Client: The target is a UPF0033 domain-containing protein from Alphaproteobacteria: MWNLDLTGLKCPLPTLKARKALNGAPAGKQVRILADDPMAAIDLPHFVAGSKHRLIESGRDGETLWFVIEAGGPPAPIDCPFDAVS

The starting nanobody is: QVQLVESGGGSVQAGGSLRLSCAASGYLSDFIAVGWFRQAPGKEREGVAALILFDGMRYYADSVKGRFTVSLDNAKNTVYLQMNSLKPEDTALYYCAASDDYGGDLFNPELYQYWGQGTQVTVSA

Co-folded model of the target and the binder:
């Protein structure tokens, strides 16, 4: 499991760093993310919902938001109907 | 289990240069961060440089800024520490470390779960 403590960072940095980490993680890697920017409660689930990543759980501990996300793997290098470029 | 192996240490005169290497037995892409630490006799281990693998950001201790450069060679699965303008106070055992964690103080040794055995650097006046 990777642990990203993004507390103390303000929009857009928590979402940008979380996106880079999730997209760089091997498929199946679980990533725990901490953030205290309230915009992360909206932005991070929206990013994950439009991605290959899967939100496993989330919550709040005081002002700290936490997320556990399973990485879906790096972005596909080539898109195609079967195995070709889109 | 991932193993880290440092190399490139040695003896050099003040003003000289050395390049340390940190080779991993597993993929470096399995980690968030790679750090270089050093420990001189009778002193606590201190962070020297850190590389964040997912965004390429590099961090340096104030005592080495402008003299040391950390870099990554993805093809060789190796992280380097280029040490220029070496001083006698740079004499230490240098460690490579890797972490699954990001945030807080990147020079805190407790952030790092995986450690090499170290390579000695000796800088004579």
């Amino acid at each position: 499991m990777w642990n990203l403590d993004l507390t103390g960072l303000k929009c857009p940095l928590p979402t940008l760093k979380a996106r880079k980490a999730l997209n760089g993680a091997p498929a199946g890697k679980q990533v725990r993310i901490l953030a205290d920017d309230p915009m992360a409660a909206i932005d991070l689930p929206h990013f994950v919902a439009g991605s290959k990543h899967r939100l496993i759980e989330s919550g709040r501990d005081g002002e700290t938001l936490w997320f556990v996300i399973e990485a879906g793997g790096p972005p596909a290098p080539i898109d195609c109907p079967f195995d070709a470029v889109s | 289990q991932v193993q880290l192996v440092e190399s490139g240490g040695g003896s050099v005169q003040a003003g000289g240069s050395l390049r340390l290497s940190c080779a991993a037995s597993g993929y470096l892409s399995d980690f968030i961060a790679v750090g270089w630490f050093r420990q001189a006799p009778g002193k606590e281990r201190e962070g020297v440089a850190a590389l964040i693998l997912f965004d390429g950001m590099r961090y340096y201790a104030d005592s080495v800024k402008g003299r040391f450069t950390v870099s990554l060679d993805n093809a060789k699965n190796t992280v380097y520490l280029q040490m220029n303008s070496l001083k006698p106070e740079d004499t230490a055992l240098y460690y490579c470390a890797a972490s699954d964690d990001y945030g807080g103080d990147l020079f805190n040794p407790e952030l790092y779960q995986y450690w090499g055995q170290g390579t000695q650097v000796t800088v004579s006046a």

Where do they meet?

Consultant: At the target's N-terminal strand, Trp2 to Asp5, the loop after it, and a helix bearing Lys17, Lys20 and Ala21. The binder's CDR1 sits by Trp2, CDR2 faces the helix, and CDR3 runs along the strand. Numbering is sequential in each chain. All structures and outcomes here are computed, not measured.

Client: What does Gly103Pro do in CDR3?

Consultant: It is predicted to weaken binding. Gly103 only grazes target Asp5, yet the variant has no reliable placement. Proline may restrict a backbone shape the loop needs.

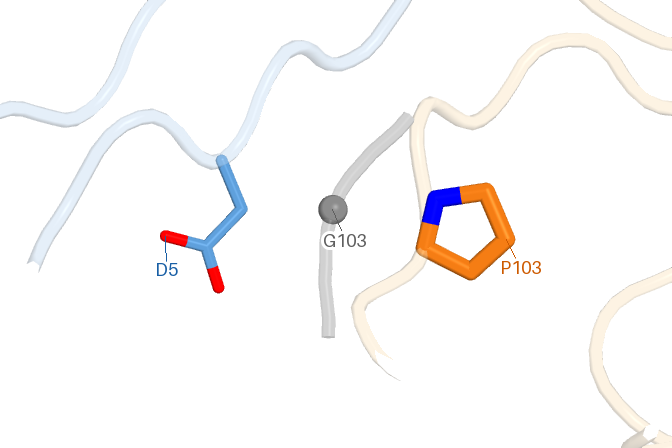
Gly103Pro near target Asp5, with old side chains gray, new ones orange and target residues blue. Here and below, any dashes link polar atoms that lie close in one sampled model; only those that persist from model to model count as bonds in the text.

Client: And Tyr102Pro, next door?

Consultant: Expect a large reduction in affinity. Tyr102 makes backbone hydrogen bonds with target Asn3 and Asp5, packs against Leu4, Leu6 and Lys17, and hydrogen-bonds to that lysine. Proline lacks both the aromatic ring and the backbone NH, which may explain why no dependable pose emerges.

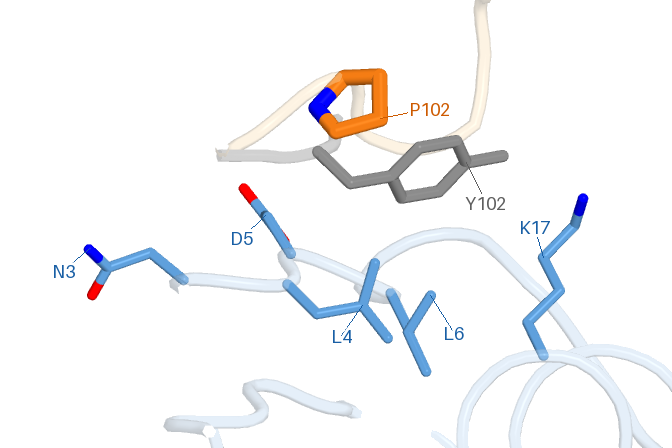
Tyr102Pro with target Asn3 to Leu6 and Lys17.

Client: What about Asp55Asn in CDR2?

Consultant: This mutation is predicted to weaken binding sharply. Asp55 forms a salt bridge with target Lys17; with asparagine, the binder's position is uncertain. The two side chains are similar in shape, so the charge probably matters.

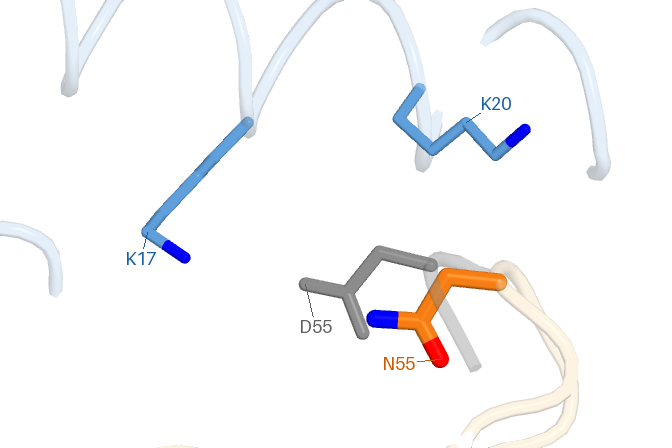
Asp55Asn with target Lys17 and Lys20.

Client: How do Phe31Leu and Ile32Thr fare together in CDR1?

Consultant: The pair is expected to reduce affinity greatly. Phe31 brushes target Trp2, while Ile32 packs against Trp2 and Leu4. The variant cannot be placed with confidence. Losing hydrophobic surface could be responsible, but neither mutation can be blamed individually.

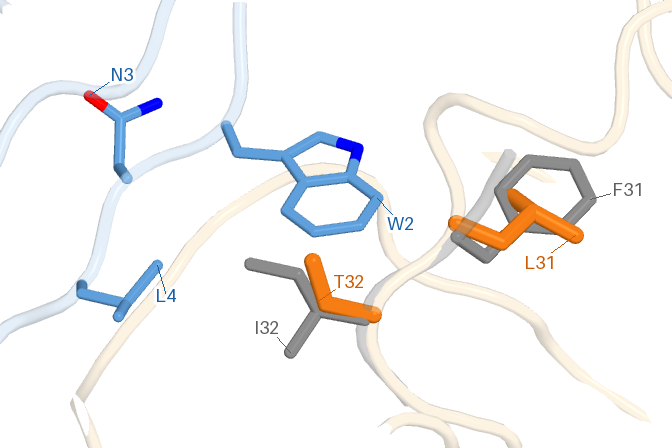
Phe31Leu and Ile32Thr, laid onto the earlier pose, with target Trp2, Asn3 and Leu4.

Client: What happens with Asp30Asn?

Consultant: Predicted binding is about unchanged, so the baseline stays. Either residue makes a backbone hydrogen bond with target Trp2, though binder Asp100 stops packing on that tryptophan. The charge at 30 looks dispensable.

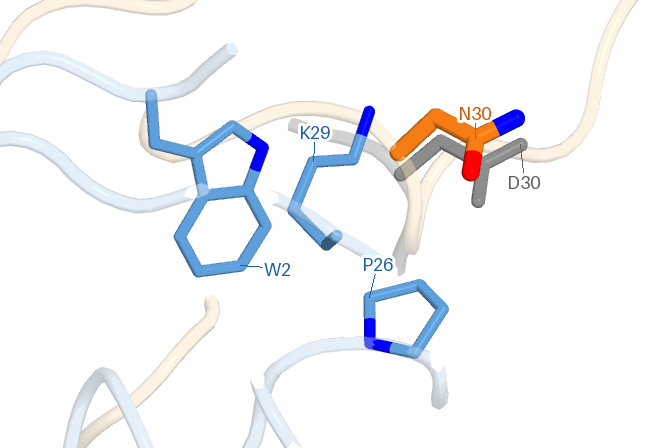
Asp30Asn with target Trp2, Pro26 and Lys29.

Client: And Ile32Tyr?

Consultant: It is expected to reduce affinity. Isoleucine's packing against target Trp2 and Leu4 gives way to an uncertain pose, perhaps because the ring is too bulky.

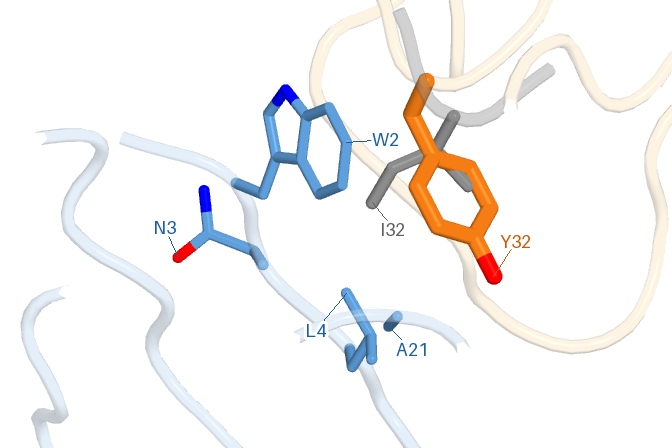
Ile32Tyr with target Trp2, Asn3, Leu4 and Ala21.

Client: What about Ile32Val?

Consultant: Valine is predicted to strengthen binding, and this becomes the baseline. It keeps the packing on target Trp2 but not Leu4, and binder Tyr102 loses its hydrogen bond to Lys17. Those losses don't explain the gain; a smaller hydrophobic side chain may simply fit more easily.

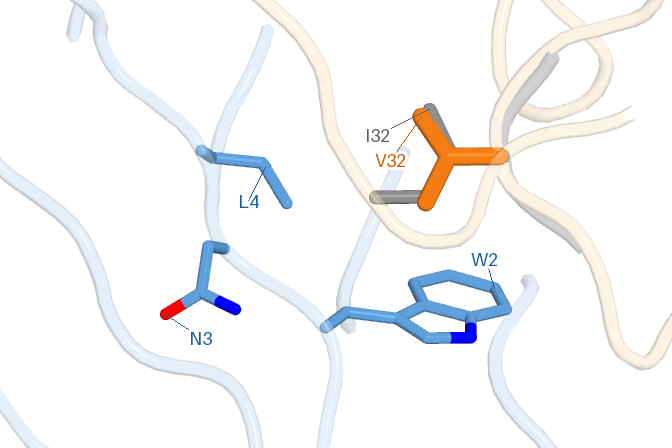
Ile32Val with target Trp2, Asn3 and Leu4.

Client: On that baseline, what does Tyr102Phe do?

Consultant: Expected affinity holds about steady, and tyrosine stays. Phenylalanine keeps the backbone bonds to target Asn3 and Asp5 and the packing on Leu4, Leu6 and Lys17, suggesting that the hydroxyl adds little.

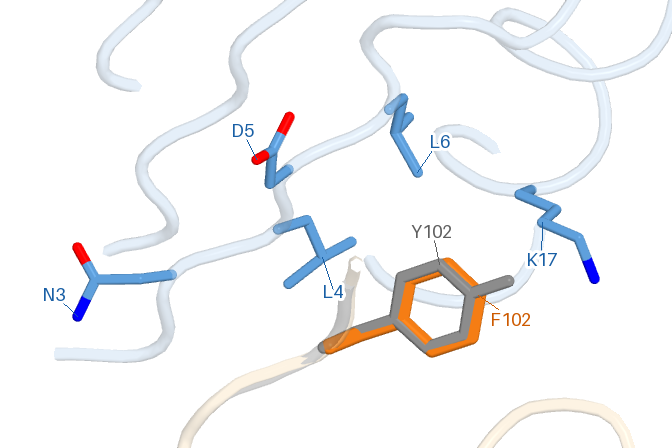
Tyr102Phe with target Asn3 to Leu6 and Lys17.

Client: And Phe54Val in CDR2?

Consultant: Binding is predicted to weaken greatly. Phe54 lies against target Lys17, Lys20 and Ala21, and the valine variant has no trustworthy pose. Lysine's long carbon chain offers a surface for a ring, and valine is probably too short to cover this patch.

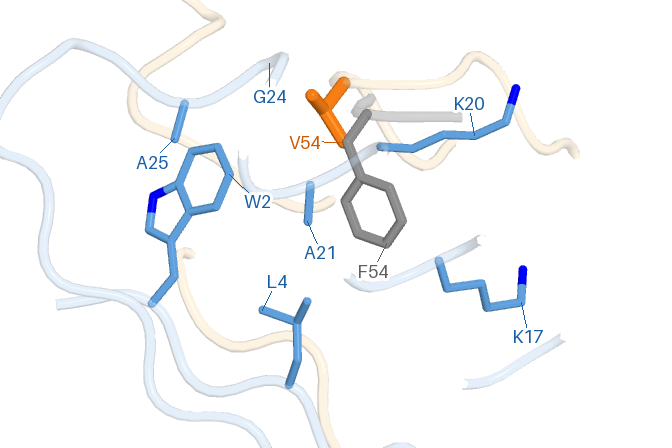
Phe54Val, laid onto the earlier pose, with target residues including Lys17, Lys20 and Ala21.

Client: How does Asp30Phe fare?

Consultant: It is expected to reduce affinity severely. Asp30 has its backbone bond with target Trp2, whereas the variant's placement is unresolved. Since asparagine is tolerated, bulk or hydrophobicity is a likelier cause than lost charge.

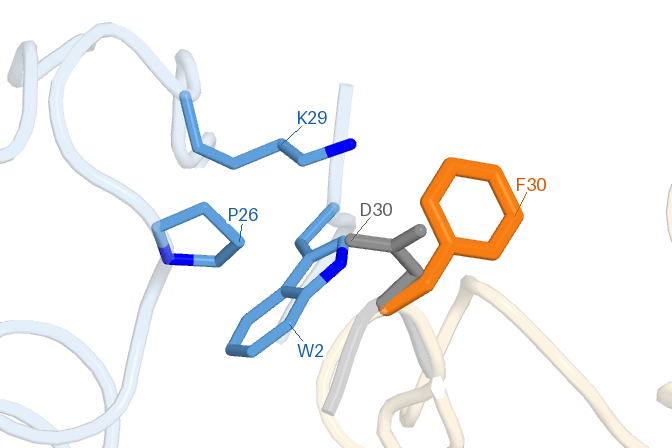
Asp30Phe, laid onto the earlier pose, with target Trp2, Pro26 and Lys29.

Client: What about Val32Trp?

Consultant: The prediction is much weaker binding. Val32 rests against target Trp2, but tryptophan yields no reliable arrangement. Together with the tyrosine trial, this suggests little room at 32.

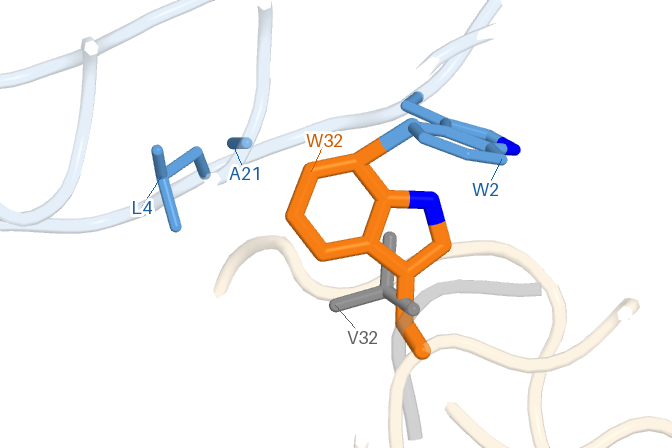
Val32Trp with target Trp2, Leu4 and Ala21.

Client: And Gly104Lys in CDR3?

Consultant: This is expected to enhance affinity, and it joins Ile32Val in the baseline. Glycine has no steady target contact, while lysine hydrogen-bonds to target Thr7 and packs against it. Binder Val32 also gains contact with Leu4. The long side chain seems to extend the interface onto the loop beyond the strand.

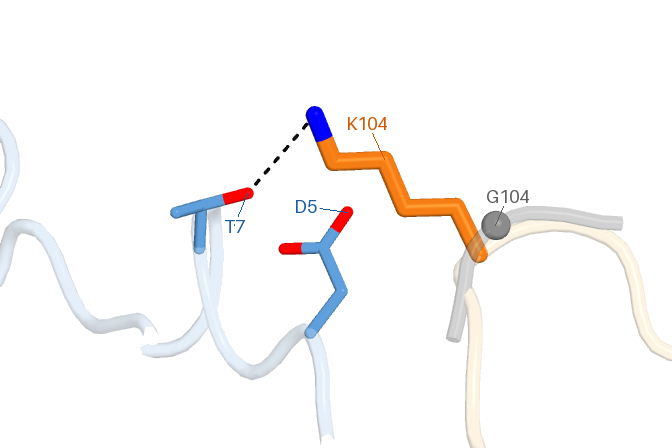
Gly104Lys with target Asp5 and Thr7.

Client: What does Tyr102Gln do?

Consultant: It is predicted to weaken binding substantially. Glutamine keeps the backbone bonds and the contact with target Leu4, but loses Leu6 and Lys17. Binder Phe54 also loses Lys17, and binder Asp101 its bond to Asn3's backbone. New packing of Asp101 on Asn3 and binder Lys104 on Asp5 evidently doesn't compensate. Backbone pairing appears insufficient without the ring.

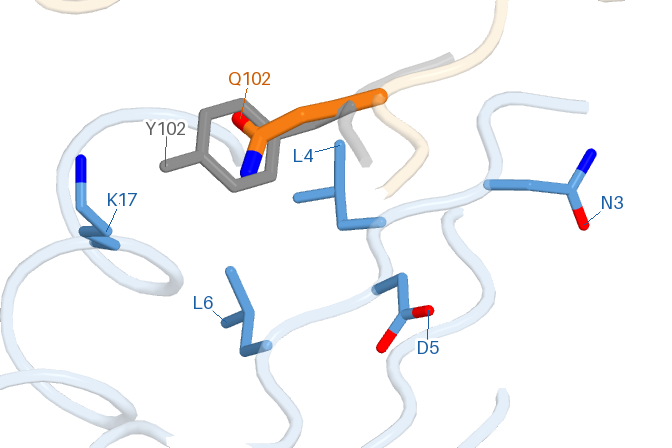
Tyr102Gln with target Asn3 to Leu6 and Lys17.

Client: How about Met57Glu in CDR2 with Asp101Asn in CDR3?

Consultant: Together they are expected to enhance affinity, and both enter the baseline. Met57 hardly reaches target Lys17, whereas glutamate forms a salt bridge with it, alongside binder Asp55. Asn101 keeps a hydrogen bond to target Asn3 but lacks aspartate's additional bond to its backbone. The new bridge is a plausible contributor, though this trial cannot separate the two mutations.

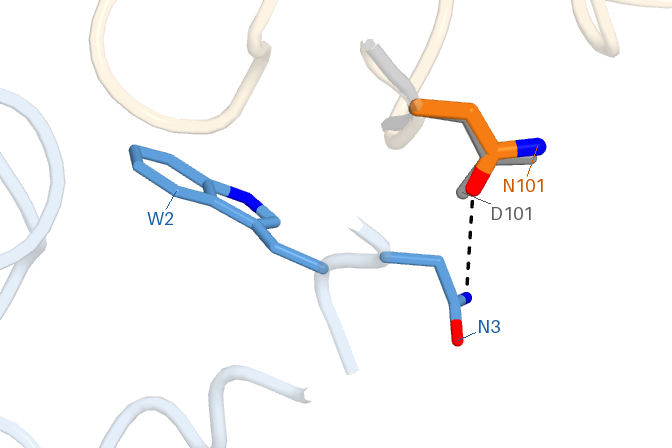
Asp101Asn, one of the paired mutations, with target Trp2 and Asn3.

Client: And Phe54Ile?

Consultant: A steep reduction in affinity is predicted. Isoleucine touches target Trp2 and Ala21, giving up phenylalanine's packing on Lys17 and Lys20. As with valine, being hydrophobic seems insufficient; the ring's breadth probably counts.

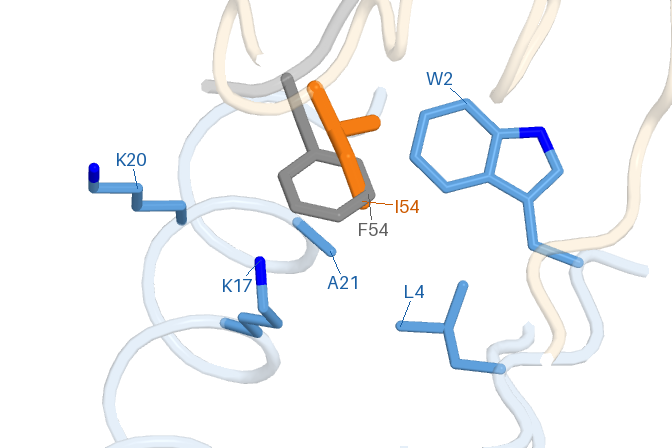
Phe54Ile with target Trp2, Leu4, Lys17, Lys20 and Ala21.

Client: What about Ser29Gly in CDR1?

Consultant: It leaves predicted binding much the same, so serine stays. Ser29 only skims target Trp2, Gly24 and Pro26, and glycine still skims Trp2 and Pro26. Binder Phe54 loses its packing on Lys17, without evident cost here.

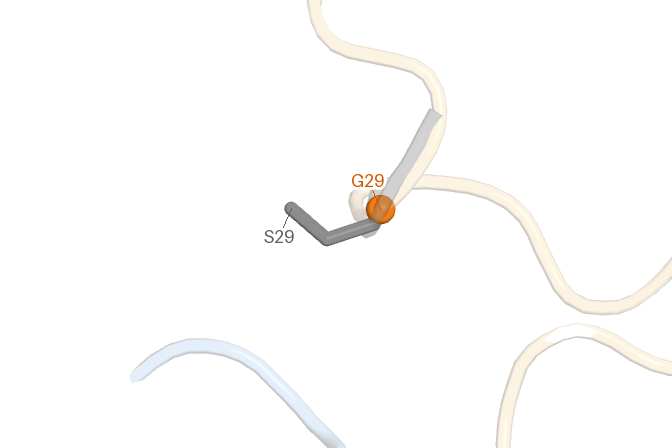
Ser29Gly, with no target residue close enough to be drawn.

Client: Which design comes out best?

Consultant: The one carrying Ile32Val, Met57Glu, Asp101Asn and Gly104Lys: QVQLVESGGGSVQAGGSLRLSCAASGYLSDFVAVGWFRQAPGKEREGVAALILFDGERYYADSVKGRFTVSLDNAKNTVYLQMNSLKPEDTALYYCAASDNYGKDLFNPELYQYWGQGTQVTVSA

It is predicted to bind far more strongly than the start, with a confidently modelled interface.

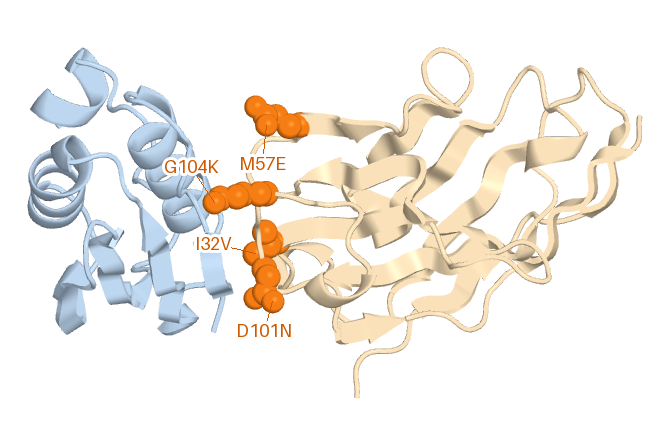
The final complex, with the target pale blue, the binder pale orange and the changed side chains as orange spheres.

Client: So what does this target want from a binder?

Consultant: The predictions favor a CDR3 whose backbone pairs with the target strand through binder Asp100 and Tyr102, with an aromatic ring at 102 against Leu4, Leu6 and Lys17. Lysine at 104 adds a hold on target Thr7. On the helix, they favor phenylalanine at binder 54 and a negative charge at 55 for Lys17; Glu57 gives that lysine another partner, although its benefit is only seen together with Asn101. Beside target Trp2, they favor a small hydrophobic residue at binder 32, with valine best of those tried, and aspartate or asparagine at 30.

They argue against proline at 102 or 103, large rings at 30 or 32, neutralizing Asp55, and giving up the aromatic ring at 54 or 102.